Biochemist: How does a small protein grip a surface where a few greasy side chains lie among many charged and polar ones, all content in water? That is the problem at this site on the extracellular globin-E1-like protein from Enteropneusta.

The target sequence is: MGCTSSAASDRPSKNDPLLDPPPPQELDPRIPLTARQKFSIQKSWKAIQRNMEGVGMDIFIRLFKAHPEYQDLFPEFKGMSEEKLRNSINFETHVGIFMNVIDECIDSLEDADHVINLLTKKGRKHANYGVKPEFISDIEEPFLASVKQLLEDRYSEKIEEIYKLTIKFILEHFINGLKESVG

The starting minibinder, of 69 residues, is: RRRRFFFRWIYDFLFDGGVSDSSYRFARRLLRRILARLRSSDDDDSEDLLFLYLIFRRFFRSYYRRRRR

A model of the two together, with the target as the first chain:
Amino acid sequence: MGCTSSAASDRPSKNDPLLDPPPPQELDPRIPLTARQKFSIQKSWKAIQRNMEGVGMDIFIRLFKAHPEYQDLFPEFKGMSEEKLRNSINFETHVGIFMNVIDECIDSLEDADHVINLLTKKGRKHANYGVKPEFISDIEEPFLASVKQLLEDRYSEKIEEIYKLTIKFILEHFINGLKESVG
Amino acid sequence: RRRRFFFRWIYDFLFDGGVSDSSYRFARRLLRRILARLRSSDDDDSEDLLFLYLIFRRFFRSYYRRRRR
């Protein structure tokens, strides 16, 4: 990858072997992304970071529309209209926590042990709420739909594949933690 | 009293381990929204807003104390 034809300069470049960074190391095999894909999603995710709670609300509202029975799992939100949900500080806080977990995973993709332990721990803590693995699995489609809507023309087939790989990984390890508590 | 249950969960999330950049950014965004809504003269969620404010205020006091050392 380096540029061997760079002009001489006082500015360090990839052509100086002593100053060149090593090639990006591929991630731990447990992370389902290449180093390039990691870089791509971390860059793309900046747009979501500017509207975290808004995207989180959209995801859960899409989820509740597709599966109205899932809203009943939340005593605080049972029976609320979409308008009431969007104006509820408790709903905003809940979906923000959900998005924060994803955000930390994406920020830390180079540290597979941290990400997997975080997700497994969060899954264990949710076991007492009567959450089924199907509920967690059903988050994928609303997640991708909300990201697609936010990114608009920046949502290519390549970026979609990266988001699919990432969200499947996140939900899988959360589910693994959920199942450990049921035991 | 179900609200204490929910707020304990939020408290545990914020203080369950070290402070990450992600949790700091989340807490900062939400505190701003809580403060903006508390300035409103009539808000249906005012009790919940007060409890959330106290939780996040404690989080930031803890966060800044660690950064000073």

Structural biologist: Its first two helices lie across the target's T93 and I97, and its third reaches the target's I89 and N90. All the structures and changes in binding we discuss are computed, not measured.

Biochemist: Round one is S20R/R37K. Binder S20 hydrogen-bonds to the target's E104, and binder R37 to the backbone of the target's N87. What happens?

Structural biologist: Predicted binding is far weaker. The complex has no reliable pose, so the contacts cannot say which substitution is responsible.

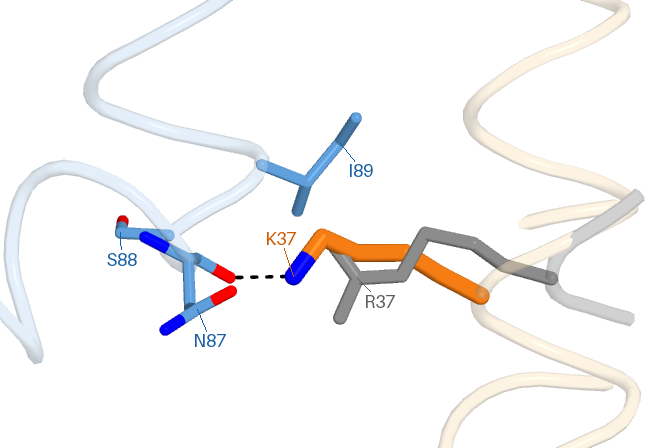
R37K near the target's N87, S88 and I89, with the old side chain gray, the new one orange and target residues blue. Throughout, dashed lines are the polar contacts of just the one model drawn; the text follows the consensus of the predictions, so the two can differ.

Biochemist: Next is F13Y/R29T. F13 lies against the target's I97, N100 and K122, while R29 touches the target's M52 and forms a salt bridge with its E53.

Structural biologist: This is a poorer predicted binder, again with an uncertain pose. Threonine cannot form a salt bridge, but that is only one possible cause.

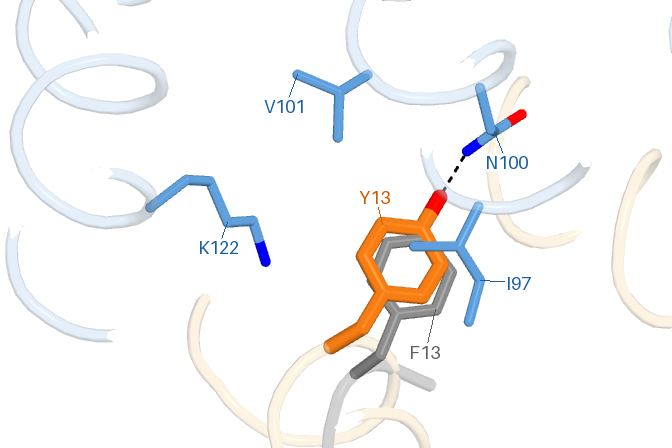
F13Y beside the target's I97, N100, V101 and K122.

Biochemist: What about G18P, in the loop after the first helix? The glycine has no lasting target contact.

Structural biologist: The predicted effect is positive, and this becomes the working design. Proline makes no lasting contact either, though a backbone hydrogen bond to the target's N100 shifts from binder S22 to S23. Proline may stiffen the loop in a useful shape.

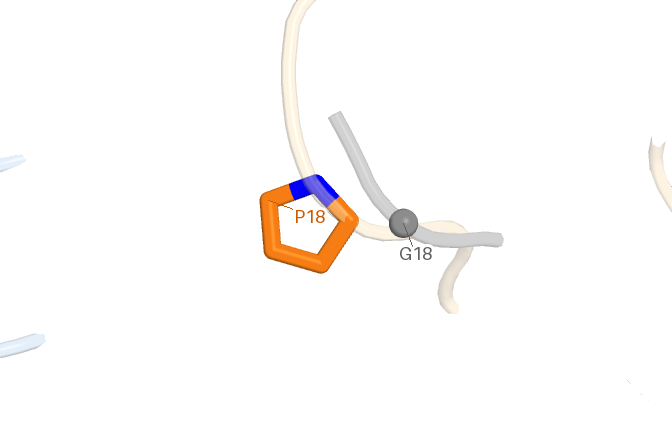
G18P, with no target residue close enough to draw.

Biochemist: Round four is F6M/D48T. F6 rests on the target's E76, N90 and H94, and D48, in the third helix, hydrogen-bonds to that same N90.

Structural biologist: The pair is inferior by the score. Both new side chains only graze the target, so a looser hold around its N90 may be the cost.

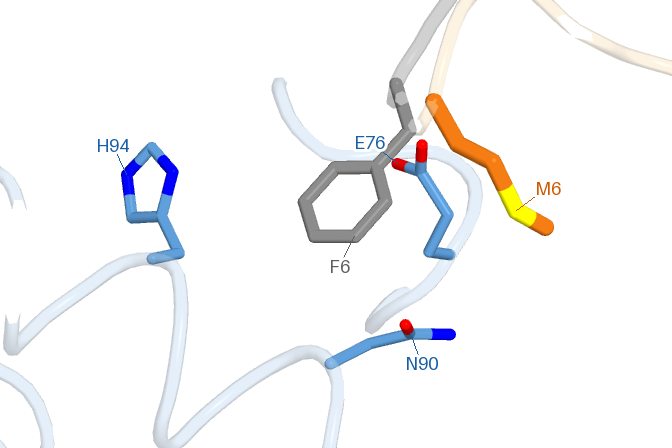
F6M with the target's E76, N90 and H94.

Biochemist: Now I10L/F13E, both in the first helix. I10 covers the target's T93 and I97, and F13 meets its I97, N100 and K122.

Structural biologist: Predicted binding is stronger, and both join the working design. L10 covers the same two residues. E13 still touches the target's I97 and adds salt bridges to its K122 and K125. Glutamate plausibly suits a boundary between a greasy patch and lysines, though leucine's share is unknown.

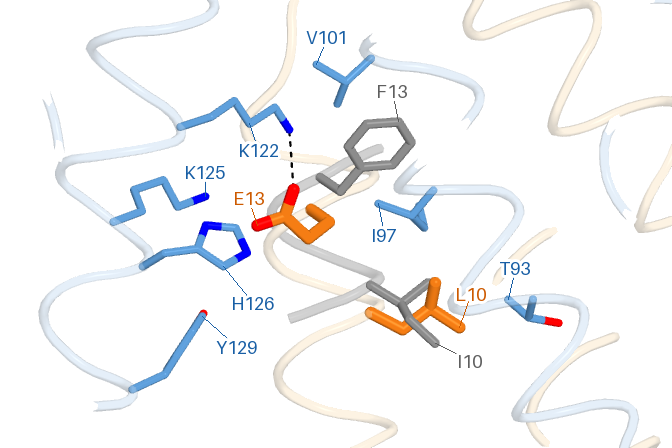
I10L/F13E among the target's T93, I97, K122 and K125.

Biochemist: And S22Y? This serine, early in the second helix, hydrogen-bonds to the target's D103 and touches its E104.

Structural biologist: It is predicted to diminish binding greatly. Tyrosine hydrogen-bonds to the target's D107 instead, while binder S20 loses its bond to target E104 and binder R25 its salt bridge to target D107. The ring seems to crowd out its neighbors.

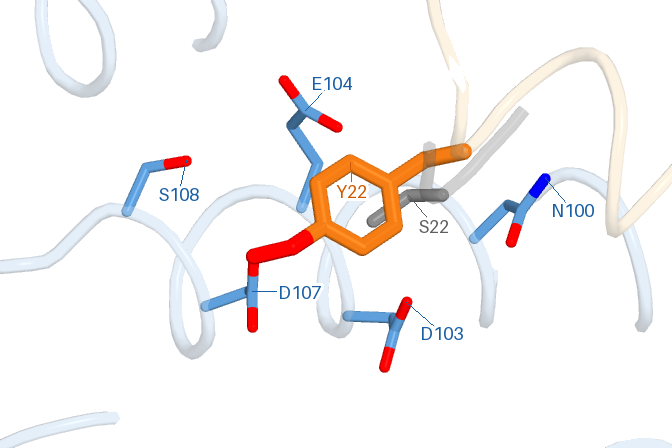
S22Y near the target's N100, D103, E104 and D107.

Biochemist: Round seven is W9Q/D48H. W9 spans the target's H94, I97 and Y129. D48 bonds to the target's N90 but now sits near a like charge, the target's E76.

Structural biologist: The result is a poorer predicted binder. H48 keeps the hydrogen bond without that repulsion, but Q9 touches only the target's I97, and binder E13 loses its bridge to target K125. Giving up the broad tryptophan ring may outweigh any relief.

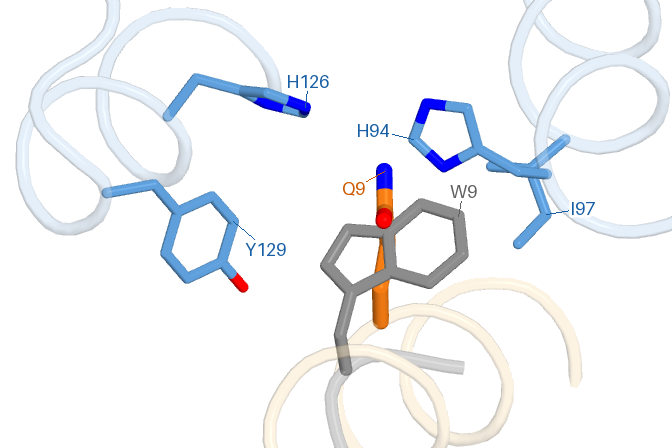
W9Q with the target's H94, I97, H126 and Y129.

Biochemist: What does F6M do alone? In the working design, F6 leans on the target's N90.

Structural biologist: Predicted binding is essentially unchanged, so F6 stays. Methionine touches the target's N90 and T93 and makes a backbone hydrogen bond with its E76, while binder E13 again loses target K125. This tolerance casts suspicion on D48T in round four, although the background differs.

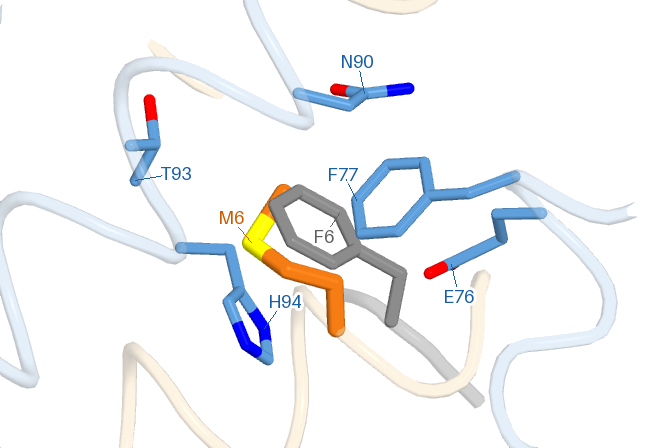
F6M alongside the target's E76, F77, N90, T93 and H94.

Biochemist: Then comes L10F/D16E. L10 sits over the target's T93 and I97, and D16, in the loop, pairs with the target's K121 and K125.

Structural biologist: The predicted effect is strongly negative. F10 meets the same residues, but binder F56 loses touch with target T93, and E16 keeps only the bridge to target K125. Both side chains grow, and either may fit less well.

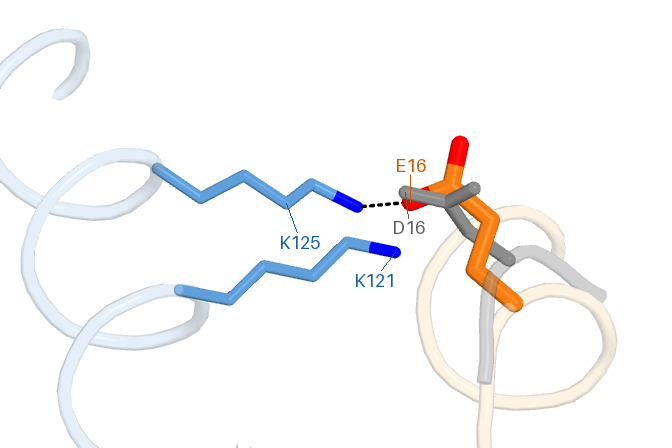
D16E beside the target's K121 and K125.

Biochemist: Round ten is R3V, near the binder's amino terminus. The arginine just brushes the target's E76.

Structural biologist: It is superior by the score and enters the working design. Valine has no persistent target contact, but binder R4 now forms a salt bridge with the target's E76. Removing one of several adjacent arginines may let another settle into place.

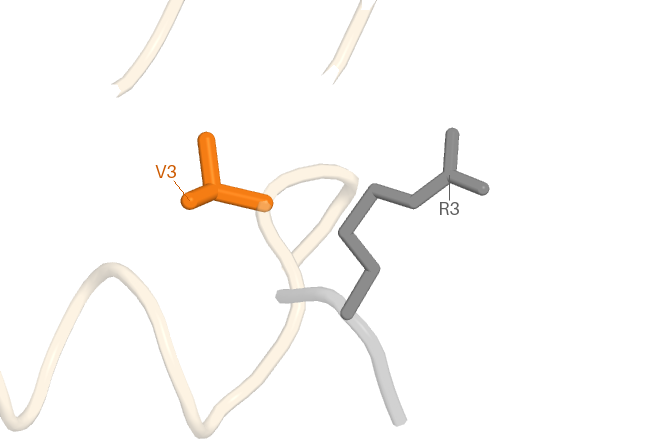
R3V, with the old binder laid onto the new pose and no target residue close enough to draw.

Biochemist: How about R4E/W9Y? R4 has that bridge to the target's E76, and W9 lies against its H94, I97 and Y129.

Structural biologist: Predicted binding is weaker. Y9 keeps those partners and adds a hydrogen bond to the target's H126, but E4 has no stable contact, and binder F5 leaves target Y129. Reversing the charge beside a target glutamate is a likely cost, though the tyrosine could contribute.

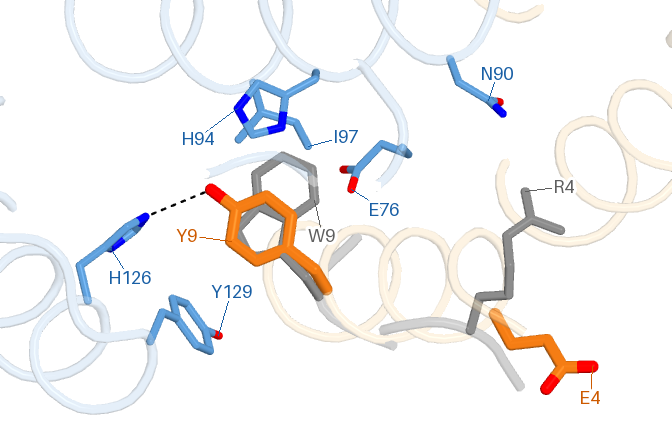
R4E/W9Y with the target's E76, H94, I97, H126 and Y129.

Biochemist: Round twelve puts S22Y into this newer background, where S22 hydrogen-bonds to the target's D103 and D107 and touches its E104.

Structural biologist: It is a much poorer predicted binder. Tyrosine merely rests against the target's D103, and binder S20 and R25 lose the same links as before. The repetition supports the idea that a small side chain leaves room for this polar network.

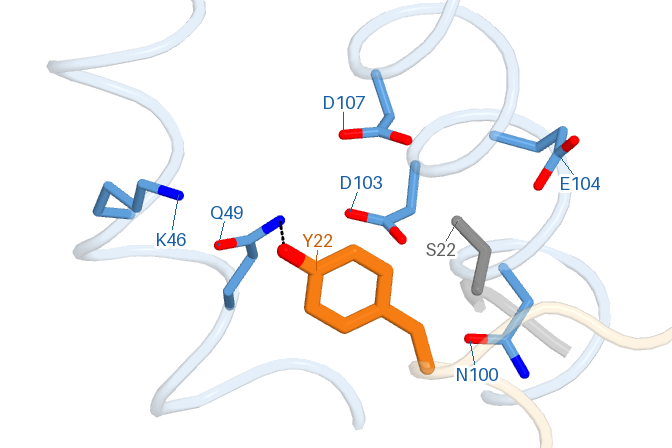
S22Y among the target's N100, D103, E104 and D107.

Biochemist: Next, S23R/D48E. S23 makes slight contact with the target's N100, and D48 still bonds to the target's N90, near its E76.

Structural biologist: These are predicted to diminish binding sharply. R23 gains no real hold, E48 loses the hydrogen bond, and binder R4 loses its bridge to target E76. Glutamate may be too long for aspartate's role, but its effect cannot be separated from the arginine's.

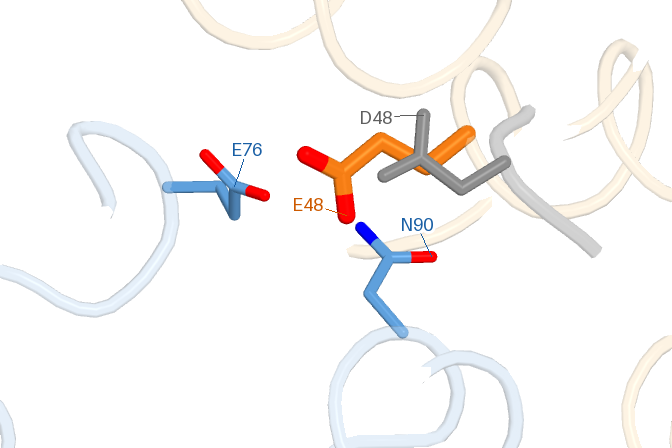
D48E near the target's E76 and N90.

Biochemist: And L10T/P18E? L10 covers the target's T93 and I97, while P18 by now touches the target's H114.

Structural biologist: That design is far inferior by the score. T10 reaches only the target's I97, and E18 has no regular partner. Less hydrophobic cover and a more flexible loop could each contribute.

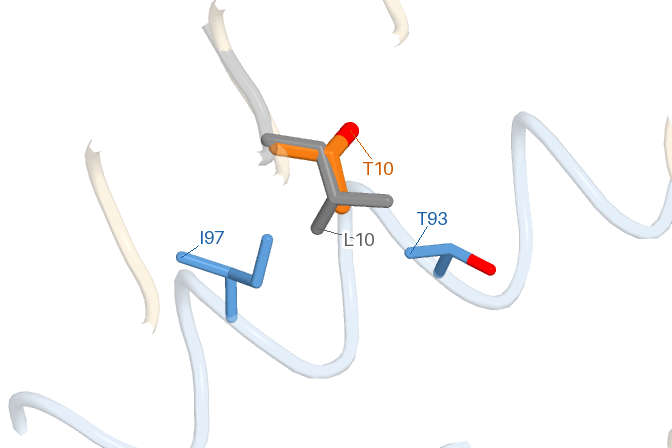
L10T with the target's T93 and I97.

Biochemist: Round fifteen is F7N, in the first helix. The phenylalanine only skims the target's N90.

Structural biologist: The predicted effect is negative. Asparagine makes no sustained contact, and binder R4 loses its bridge to target E76. Since asparagine favors helices less, it may unsettle this end of the binder. The direct contacts explain little.

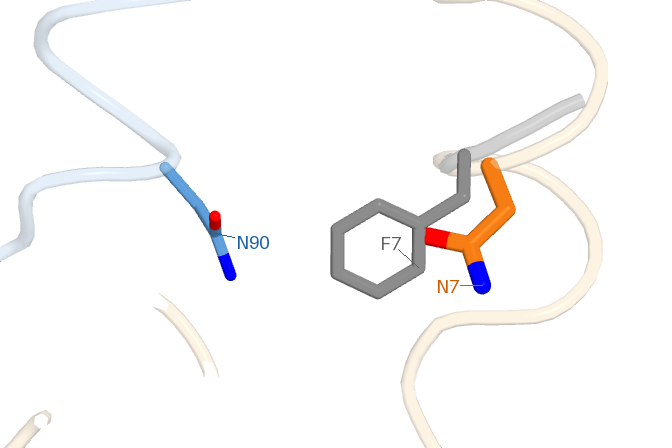
F7N beside the target's N90.

Biochemist: What of R4E/S22R? R4 pairs with the target's E76, and S22 nestles among its D103, E104 and D107.

Structural biologist: Predicted binding is much weaker. E4 loses the bridge. R22 forms salt bridges with the target's D103 and D107, but binder R25 loses both of those partners, and binder S20 loses its bond to target E104. Like tyrosine, arginine appears to displace existing interactions despite its suitable charge, though R4E may share the blame.

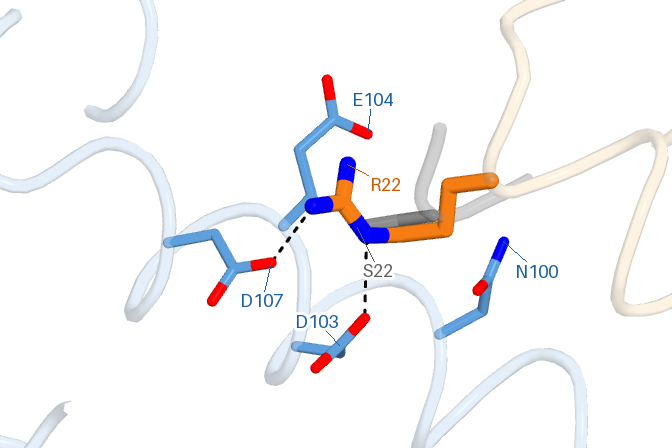
R4E's partner substitution, S22R, among the target's N100, D103, E104 and D107.

Biochemist: Round seventeen is R4A/L52I. R4 bridges to the target's E76, and L52, in the third helix, lies against the target's I89.

Structural biologist: The predicted effect is large and negative. Neither new residue holds a contact, and the first helix loses links to the target's E76, K125 and Y129. Alanine has no charge to offer, and isoleucine's earlier branch may spoil the fit, so either could matter.

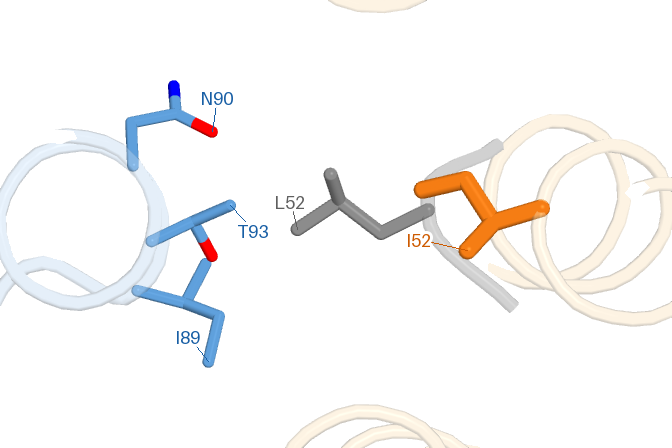
L52I near the target's I89, N90 and T93.

Biochemist: Now S23L/S62E. S23 is only just in reach of the target's N100, and S62, in the third helix, has no consistent target contact.

Structural biologist: The pair is predicted to boost binding, and both are kept. L23 settles against the target's N100, while binder F26 shifts from there to target T93. Binder S22 gains a backbone hydrogen bond with target N100 but loses its bond to target D107. Leucine may fill space at the edge of the greasy patch. E62 stays out of contact, yet could help by offsetting the binder's many arginines.

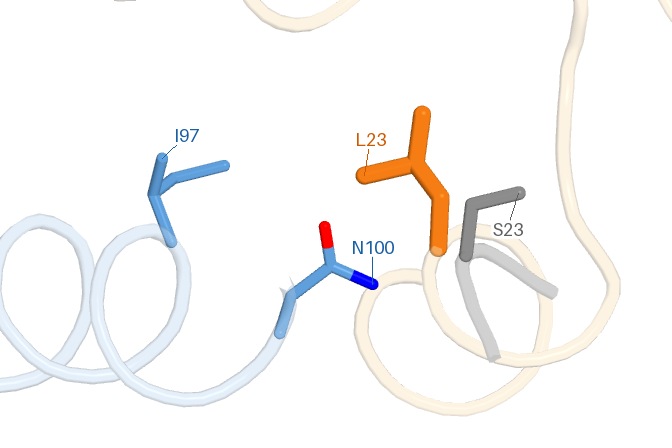
S23L with the target's I97 and N100.

Biochemist: Which design is best overall?

Structural biologist: That one, carrying R3V/I10L/F13E/G18P/S23L/S62E. It is a far better predicted binder than the start, and its interface is modelled with confidence.

Its sequence is: RRVRFFFRWLYDELFDGPVSDSLYRFARRLLRRILARLRSSDDDDSEDLLFLYLIFRRFFREYYRRRRR

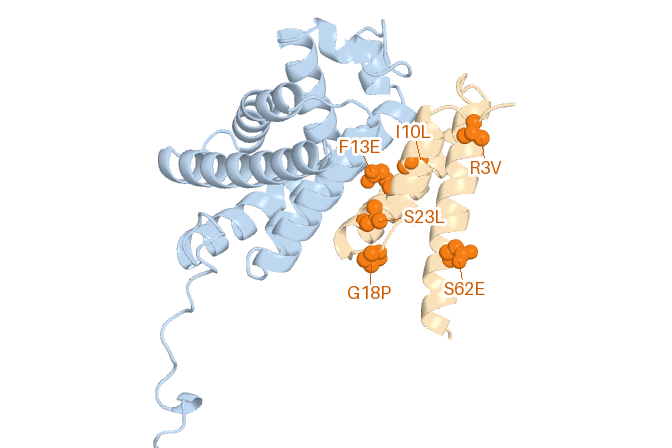
The final complex, with the target pale blue, the binder pale orange and the side chains that differ from the start as orange spheres.

Biochemist: So what does this target want from a binder?

Structural biologist: The predictions favor a hydrophobic center over the target's T93 and I97, supplied by binder W9, L10, F26 and L30, with L23 at its edge. Binder I34, L49 and L52 cover the target's I89. Position 6 accepts phenylalanine or methionine, and position 7 favors phenylalanine over asparagine.

Around that center, they favor complementary charges: binder E13 and D16 facing the target's K122 and K125, and binder R4, R25, R29 and R33 facing the target's E76, D103 and D107, E53, and E92, respectively. Small serines at binder positions 20 and 22 hydrogen-bond around the target's N100, D103 and E104. Proline at 18 and valine at 3 seem to help indirectly.

The clearest thing to avoid is bulk at binder position 22. Replacing R4, W9, L10 or D48 also looks risky, though that evidence comes from paired substitutions. In these predictions, a new contact is worth little if it costs the neighboring residues theirs.